The target is the eukaryotic glycine cleavage system H protein.

Target sequence: MQCEDEITIGISSYAQENLGDVVYVSLPQVGDTVKEKDVIGEVESVKATSNVYSPVDGTVSAVNENLKDEPGLVNQSPEEKGWLIKVKCSEIPKGLMDEAAYKKFLE

Starting binder sequence: GSSRKHKVTLKFATAVRVTFPNGKVLYELMPITFILDEEEFEEYLREVAEAENEEKGERKFLRKLIKRRR

Modelled complex:
């Protein structure tokens, strides 16, 4: 699958529910090269930590600077304001789930 | 002695959400690591052992853990 555009990477609403209240987010720098499965950041909550892994090869084109002061946006608005990074990528790996498959997996 | 802590990595607890410019959304699972006390760890082991599969056991355990820690 090819991607010639900028994608936005966040965590799912289910993920933020399981993490609990996020208190710190570590993000890469704009311009960093990332490879699929690289650790590109970390989300820390009061009860858990999670490494964020890149789903793609690419170049970081934006990071959400609002998360430095308002990490709780990951909880309050995981699908809109709580995004983590944007990446310019050339190829999307196979095996990613669409929304229907993910919801079925969560059942 | 001291209170034992257990690092437990749950494989099915979280996902990266990928949004494309056209609005398409895809997901990739990513693991999350909890640090559990003895009581929580014993509950984790029980839920995994009693469950139909690892995924369901993890989700049941997670629901209980989140409720308890609120």
């Amino acid at each position: 699958m090819q991607c010639e555009d900028e994608i936005t990477i966040g965590i799912s609403s289910y993920a933020q529910e399981n993490l609990g209240d996020v208190v710190y987010v570590s993000l890469p720098q704009v311009g960093d090269t990332v490879k699929e499965k690289d650790v590109i950041g970390e989300v820390e909550s009061v009860k858990a930590t999670s490494n964020v892994y890149s789903p793609v090869d690419g170049t970081v084109s934006a990071v959400n600077e609002n998360l430095k002061d308002e990490p709780g946006l990951v909880n309050q608005s995981p699908e809109e304001k709580g995004w983590l990074i944007k990446v310019k990528c050339s190829e999307i790996p196979k095996g990613l789930m669409d929304e229907a498959a993910y919801k079925k997996f969560l059942e | 002695g001291s209170s034992r802590k257990h690092k437990v990595t749950l494989k099915f607890a979280t996902a990266v959400r990928v949004t494309f410019p056209n609005g398409k959304v895809l997901y990739e699972l990513m693991p999350i690591t909890f640090i559990l006390d003895e009581e929580e760890f014993e509950e984790y082991l029980r839920e995994v052992a009693e469950a139909e599969n690892e995924e369901k056991g993890e989700r049941k355990f997670l629901r209980k853990l989140i409720k308890r820690r609120r």

All structures and outcomes below were computed from a structural model, so they are plausible predictions that have not been checked by experiment.

## Mutant 1: R59K

With R59K, in its second helix, the binder was predicted to bind more tightly than the starting design. The arginine had hydrogen-bonded to the backbone of target F105 and E107 and leaned on L106. The lysine kept the bond to F105 and settled against that residue instead. Its smaller charged group may have fitted the end of the target's helix more easily, though the contacts showed no obvious gain. This mutant became the running best.

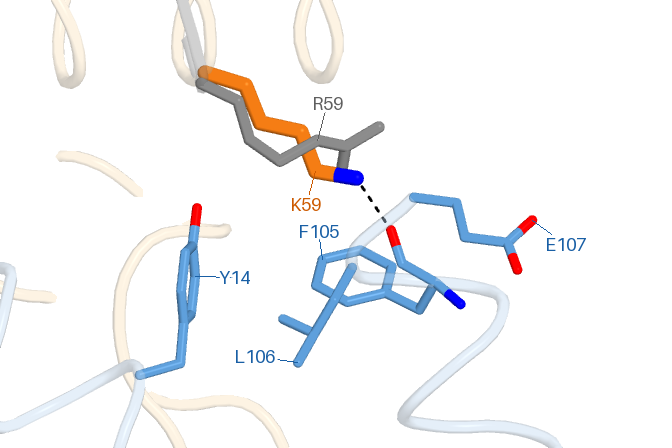
R59K beside target Y14, F105, L106 and E107, with the old side chain in gray, the new one in orange and the target's residues in blue. Only one of the repeated predictions is pictured each time, with dashes for its possible hydrogen bonds; the text follows the consensus of the predictions, so the two can differ.

## Mutant 2: A13Q/E55K

A13Q/E55K left predicted binding about the same, and neither change was kept. Binder loop position 13 traded a backbone hydrogen bond to target N18 for contact with F105. In the binder's second helix, E55 had rested on target F105, whereas K55 bonded to its backbone and reached L106 and E107. Binder F12 also moved from target F105 to Y14 and N18, so gains and losses may have cancelled.

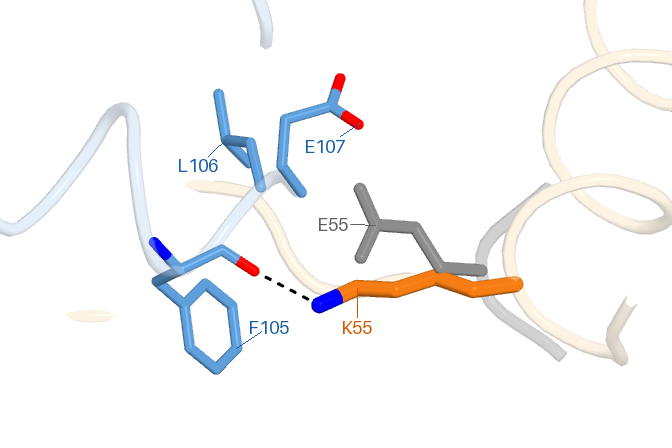
E55K near target F105, L106 and E107, with the old binder laid onto the new pose.

## Mutant 3: V18I

V18I, in the binder's second strand, made no appreciable difference to predicted binding. Valine and isoleucine both sat against target I7 and P55, so the extra methyl group found no new partner on this hydrophobic patch. Valine stayed.

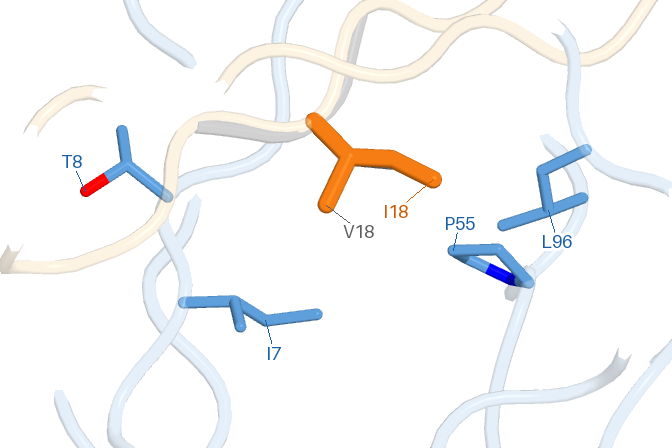
V18I with target I7, T8, P55 and L96.

## Mutant 4: R17K

The R17K mutant was predicted to bind more weakly and was dropped. This second-strand position kept its backbone pairing with target G10, and the lysine formed a salt bridge with target E79. The arginine, however, had lain along target I11, S12 and E79, and that broader contact was probably worth more than the charge pair.

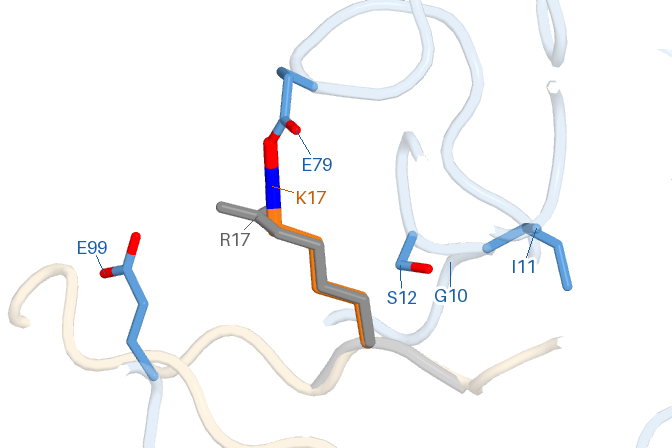
R17K with target G10, I11, S12, E79 and E99.

## Mutant 5: Y27D

Y27D, in the third strand, gave a binder predicted to bind far more weakly. The tyrosine had spread across target S12, M97, E99 and Y102. Aspartate retained only the backbone pairing with M97 and contact with Y102, while binder R17 lost touch with target E79. Removing the ring likely left a gap, and a carboxylate near target D98 and E99 may have added repulsion. Tyrosine was retained.

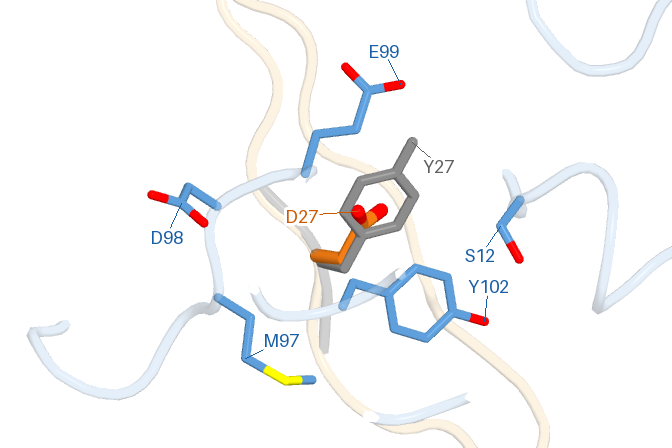
Y27D among target S12, M97, D98, E99 and Y102.

## Mutant 6: F12Y

Predicted binding was essentially unchanged by F12Y, and the running best stood. Either ring in this binder loop rested against target F105, and the added hydroxyl made no hydrogen bond to the target. A new contact between binder V25 and target E99 brought no evident benefit.

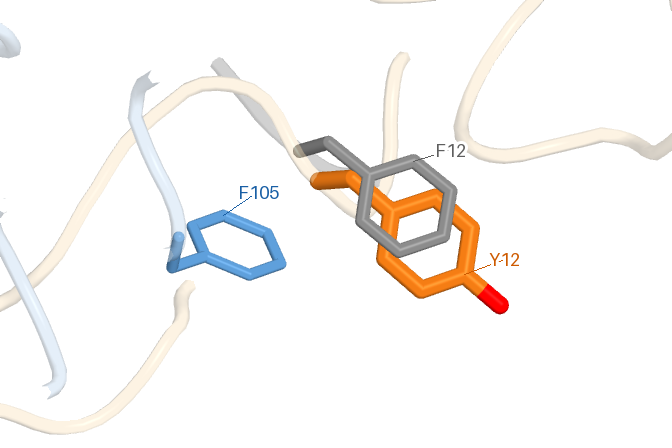
F12Y beside target F105.

## Mutant 7: F34H/E55Q

The double mutant F34H/E55Q was predicted to bind about as tightly as the running best and was not carried forward. In the binder's fourth strand, histidine met target N18 and A48 just as phenylalanine had, and binder Q55 stayed against target F105. Both replacements were close in size to the originals, which may explain the tolerance. Elsewhere, binder T14 gained a hydrogen bond to the backbone of target A15, while binder K59 stopped leaning on target F105.

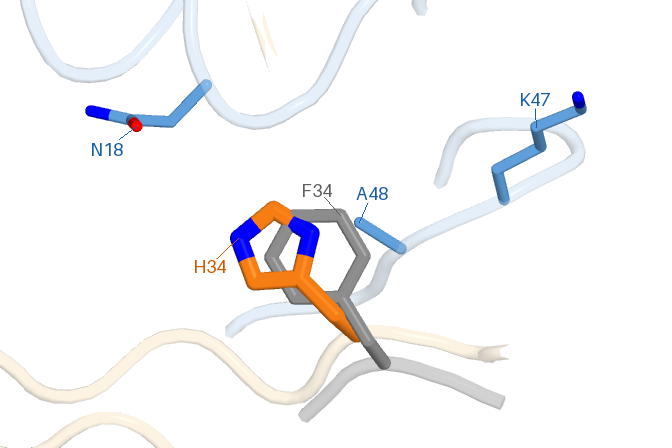
F34H with target N18, K47 and A48.

## Mutant 8: T33S/F34E

T33S/F34E weakened predicted binding and was discarded. Binder T33 had paired with the backbone of target T49, and binder F34 had covered target N18 and A48, but the new residues only grazed this stretch. Serine favors a strand less than threonine does, and glutamate offers no flat ring, so either change could have loosened the fourth strand.

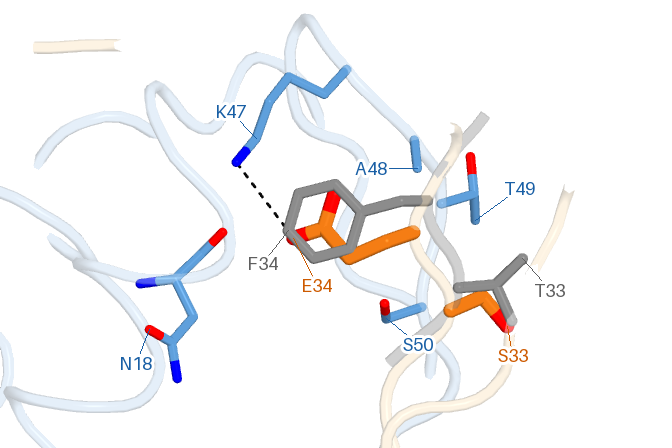
T33S/F34E alongside target N18, K47, A48, T49 and S50.

## Mutant 9: E28K

After the charge reversal E28K in the third strand, the binder was expected to bind more weakly. The contacts did not explain this. Lysine preserved the contact with target L96, reached P55, formed a salt bridge with E36 and hydrogen-bonded to the backbone of K94. Exposed charge pairs often repay little of the cost of shedding water, which may be part of the answer. The glutamate remained.

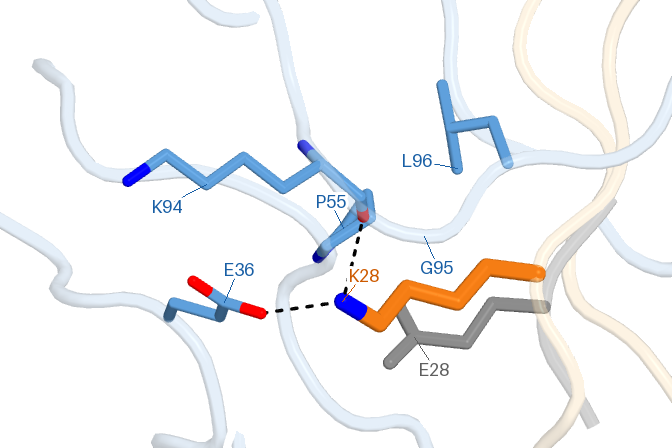
E28K with target E36, P55, K94, G95 and L96.

## Mutant 10: F12Y/F34H

Combining F12Y/F34H produced a mutant predicted to bind more tightly, and it became the running best. Binder Y12 stayed on target F105, while binder H34 kept target A48 and let go of N18. The backbone of binder A13 switched its hydrogen bond from target N18 to Y102, and binder M30 gained target S50, although binder V16 and R17 lost contact with target P55 and S12, respectively. F12Y alone had been neutral, as had F34H alongside E55Q, so the benefit may have come from a small resettling that needed both.

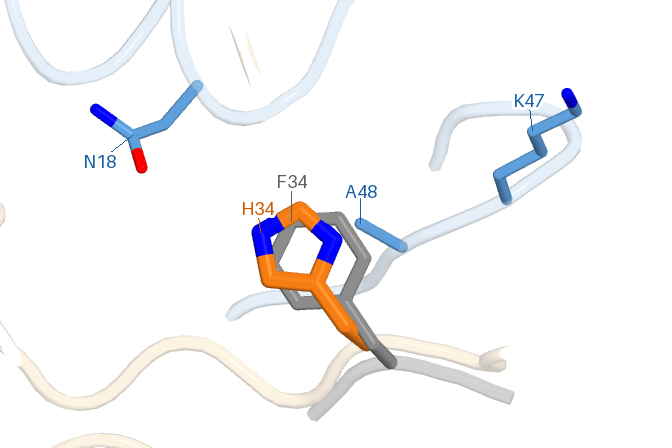
F34H near target N18, K47 and A48.

## Mutant 11: V16L

V16L had no clear effect on predicted binding and was left behind. The valine, in the binder's second strand, had only skimmed the target, whereas the longer leucine reached target I9 and V52. There was evidently room for a larger side chain, but filling it seemed to earn little.

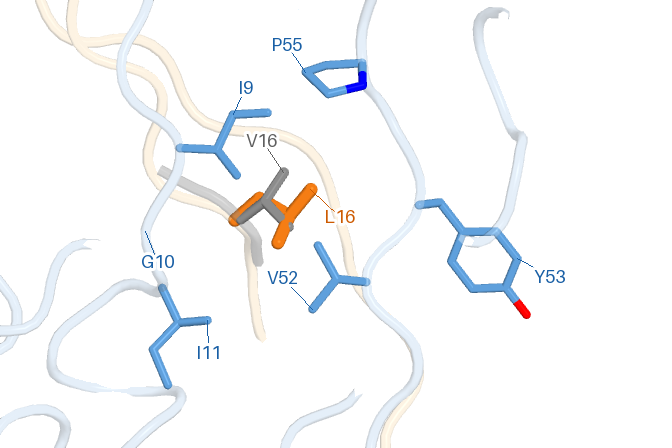
V16L facing target I9, G10, I11, V52, Y53 and P55.

## Mutant 12: R69L

Near the end of the binder's second helix, R69L led to weaker predicted binding and was not adopted. The arginine had lain against target K47 despite their shared positive charge. Leucine removed that repulsion but hardly reached K47, suggesting that the long side chain's contact outweighed its charge penalty. A new hydrogen bond from binder H34 to the backbone of target N18 did not compensate.

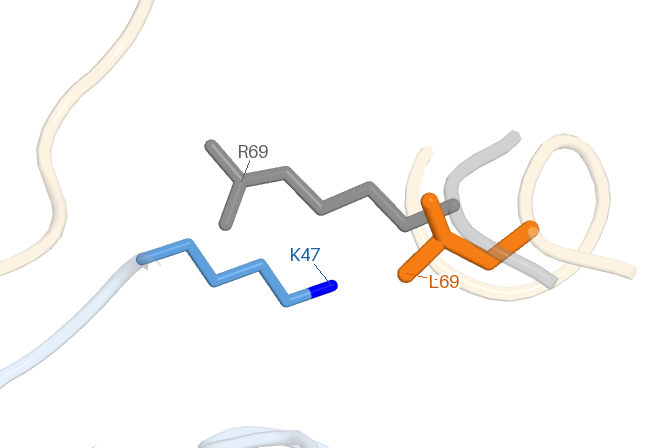
R69L beside target K47.

## Mutant 13: A13S/R69N

The A13S/R69N mutant was predicted to bind more weakly, so the running best stood. Binder S13 kept the backbone hydrogen bond to target Y102 and added contact with Y14, but binder N69 fell almost out of reach of target K47. That echoed R69L and made the shortened side chain the likelier cause, although A13S was never tested alone and other contacts shifted too.

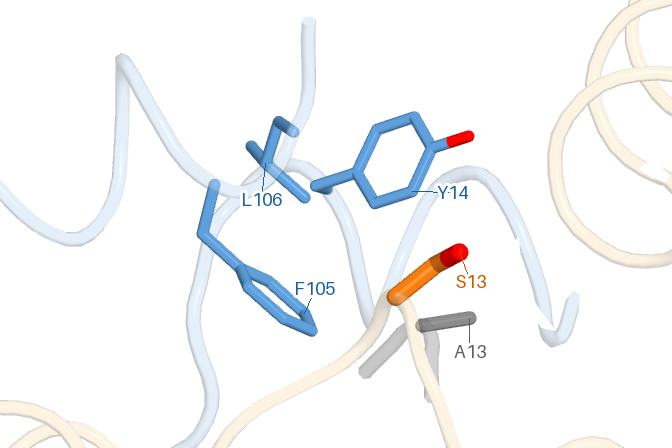
A13S with target Y14, F105 and L106.

## Mutant 14: I66Y

With I66Y in the second helix, the binder was predicted to bind far more weakly. Isoleucine had nestled against target Y14 and N18, while tyrosine met E17 instead. The hydrogen bond from binder A13 to target Y102 and the contact of binder M30 with target S50 both disappeared. The ring was probably too bulky for the site and disturbed the surrounding fit. Isoleucine stayed.

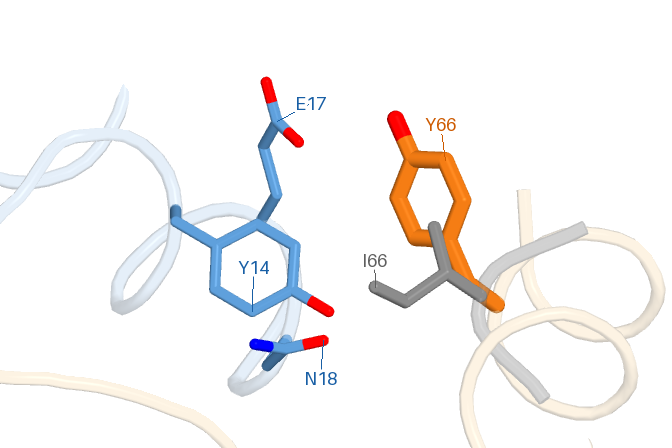
I66Y with target Y14, E17 and N18.

## Mutant 15: K59R

The reversion K59R left predicted binding about where it was, and lysine was kept. Both residues now hydrogen-bonded to the backbone of target F105 and lay against F105 and L106. Lysine's earlier advantage therefore seemed to depend on the rest of the binder, which had since acquired Y12 and H34.

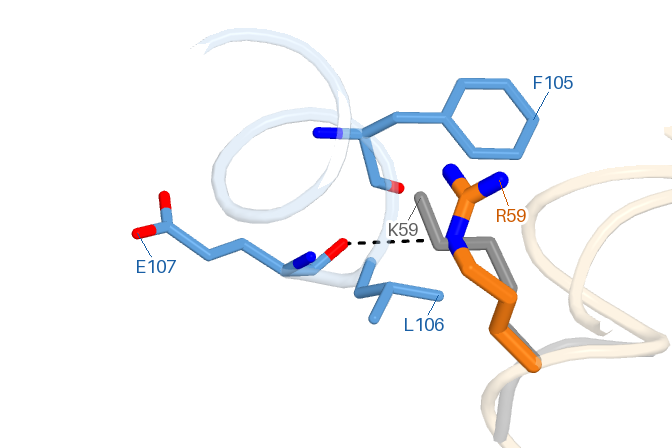
K59R next to target F105, L106 and E107.

## Mutant 16: P21K

P21K, in the loop after the second strand, was predicted to make the binder bind more tightly, and the mutant became the running best. Proline had touched target D5 and E6, whereas lysine only brushed E4 and E6, so direct contacts did not account for the gain. A positive charge near this acidic stretch may have helped at a distance, or losing proline may have relaxed the loop. Binder R17 also regained contact with target S12.

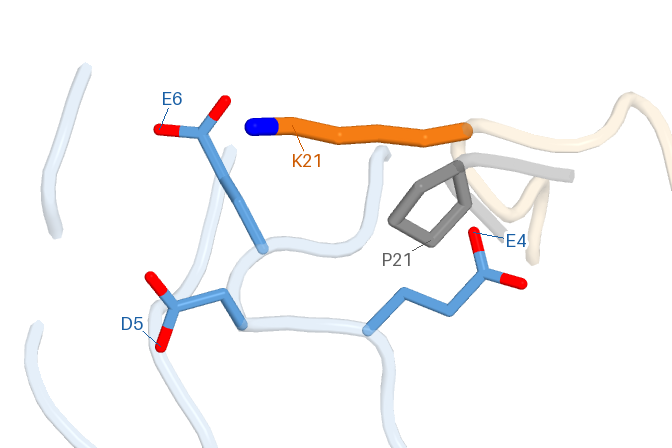
P21K near target E4, D5 and E6.

## Mutant 17: E55K

On its own, E55K weakened predicted binding and was dropped. Either residue rested on target F105, but binder K59, a helical turn away, no longer did so in the mutant. Glutamate may have helped to position that lysine. Any such role appeared to depend on context, since E55K and E55Q had each been tolerated in earlier double mutants.

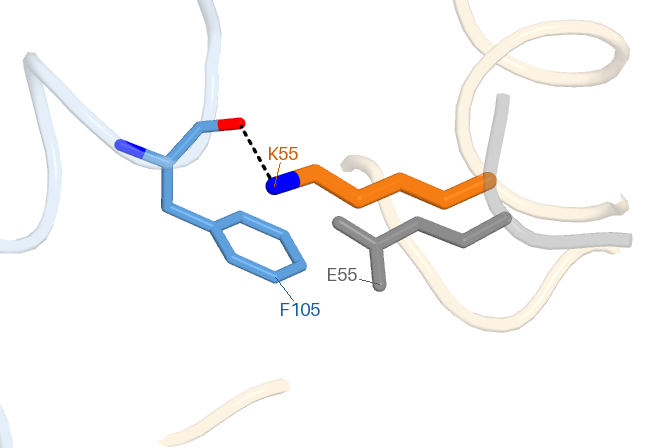
E55K beside target F105.

## Mutant 18: F20L

The F20L mutant, altered at the end of the second strand, was predicted to bind more weakly. Phenylalanine had spanned target M1, I7 and I92, while leucine reached only I92. The smaller side chain apparently could not cover this hydrophobic patch, and the ring was retained.

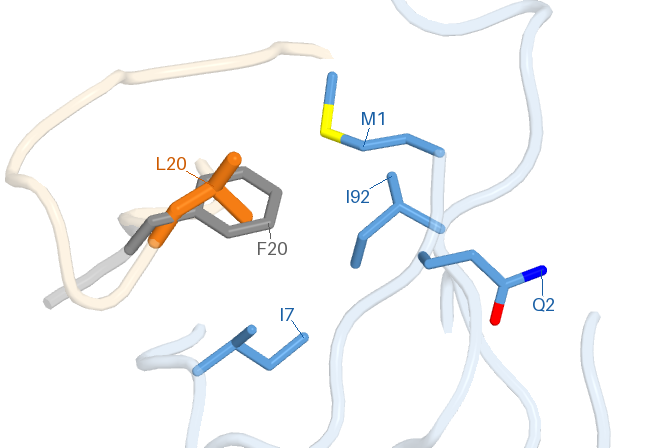
F20L with target M1, Q2, I7 and I92.

## Mutant 19: V18I

V18I, tried again on the newer running best, gave weaker predicted binding and was not kept. Isoleucine still touched target I7 and P55. Elsewhere, binder M30 lost target V52, while binder R17 gained a salt bridge with target E79 and binder L62 met target N18. These shifts offered no clear explanation, but the extra bulk had helped in neither background.

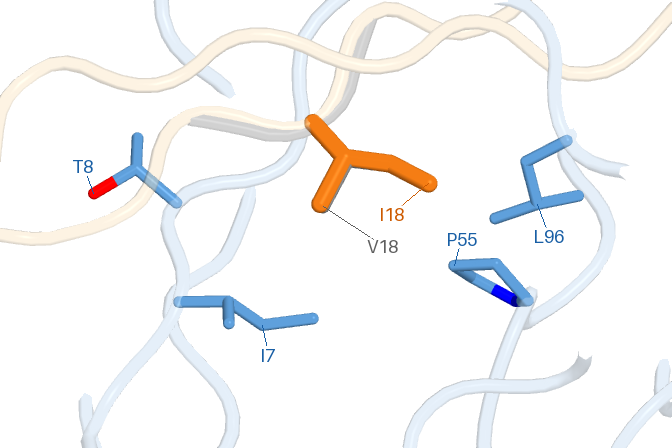
V18I against target I7, T8, P55 and L96.

## The final design

The best design overall was mutant 16, which carried F12Y/P21K/F34H/R59K and was predicted to bind far more tightly than the starting binder.

Final binder sequence: GSSRKHKVTLKYATAVRVTFKNGKVLYELMPITHILDEEEFEEYLREVAEAENEEKGEKKFLRKLIKRRR

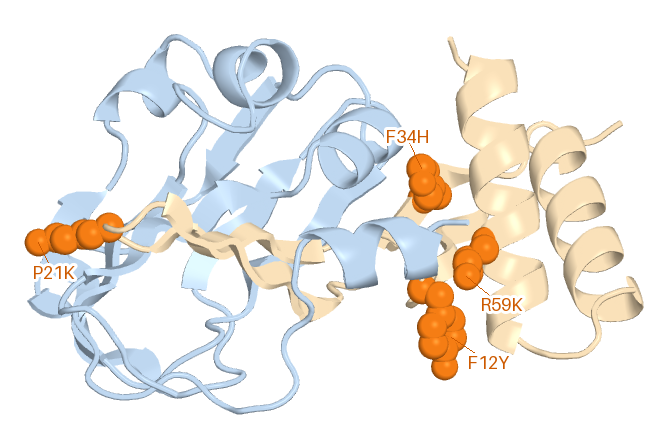
The whole final complex, with the target in pale blue, the binder in pale orange and the side chains that differ from the start as orange spheres.

## What this target wants from a binder

The predictions favored a binder whose strands paired with the target's backbone: binder A15, R17 and T19 with target S12, G10 and T8, binder Y27 with target M97, and binder T33 and I35 with target T49 and K47.

On that framework, the strongest preferences were for tyrosine at binder position 27, lying across target S12, E99 and Y102, and a compact hydrophobic residue such as isoleucine at 66, against target Y14 and N18. The predictions also favored phenylalanine at binder position 20, valine at 18, the long reach of arginine at 17 and 69, and lysine over proline at 21, near the target's acidic N-terminal stretch. Around target F105, they favored a binder with glutamate at 55, lysine or arginine at 59, and tyrosine at 12 when accompanied by histidine at 34 in the fourth strand.

The changes most disfavored in the binder were aspartate at 27 and a bulky ring at 66, followed by smaller side chains at 17, 20 or 69 and the T33S/F34E pair. Charge matching alone was a poor guide: lysine at binder position 17 or 28 made a salt bridge, yet both mutants were predicted to bind more weakly.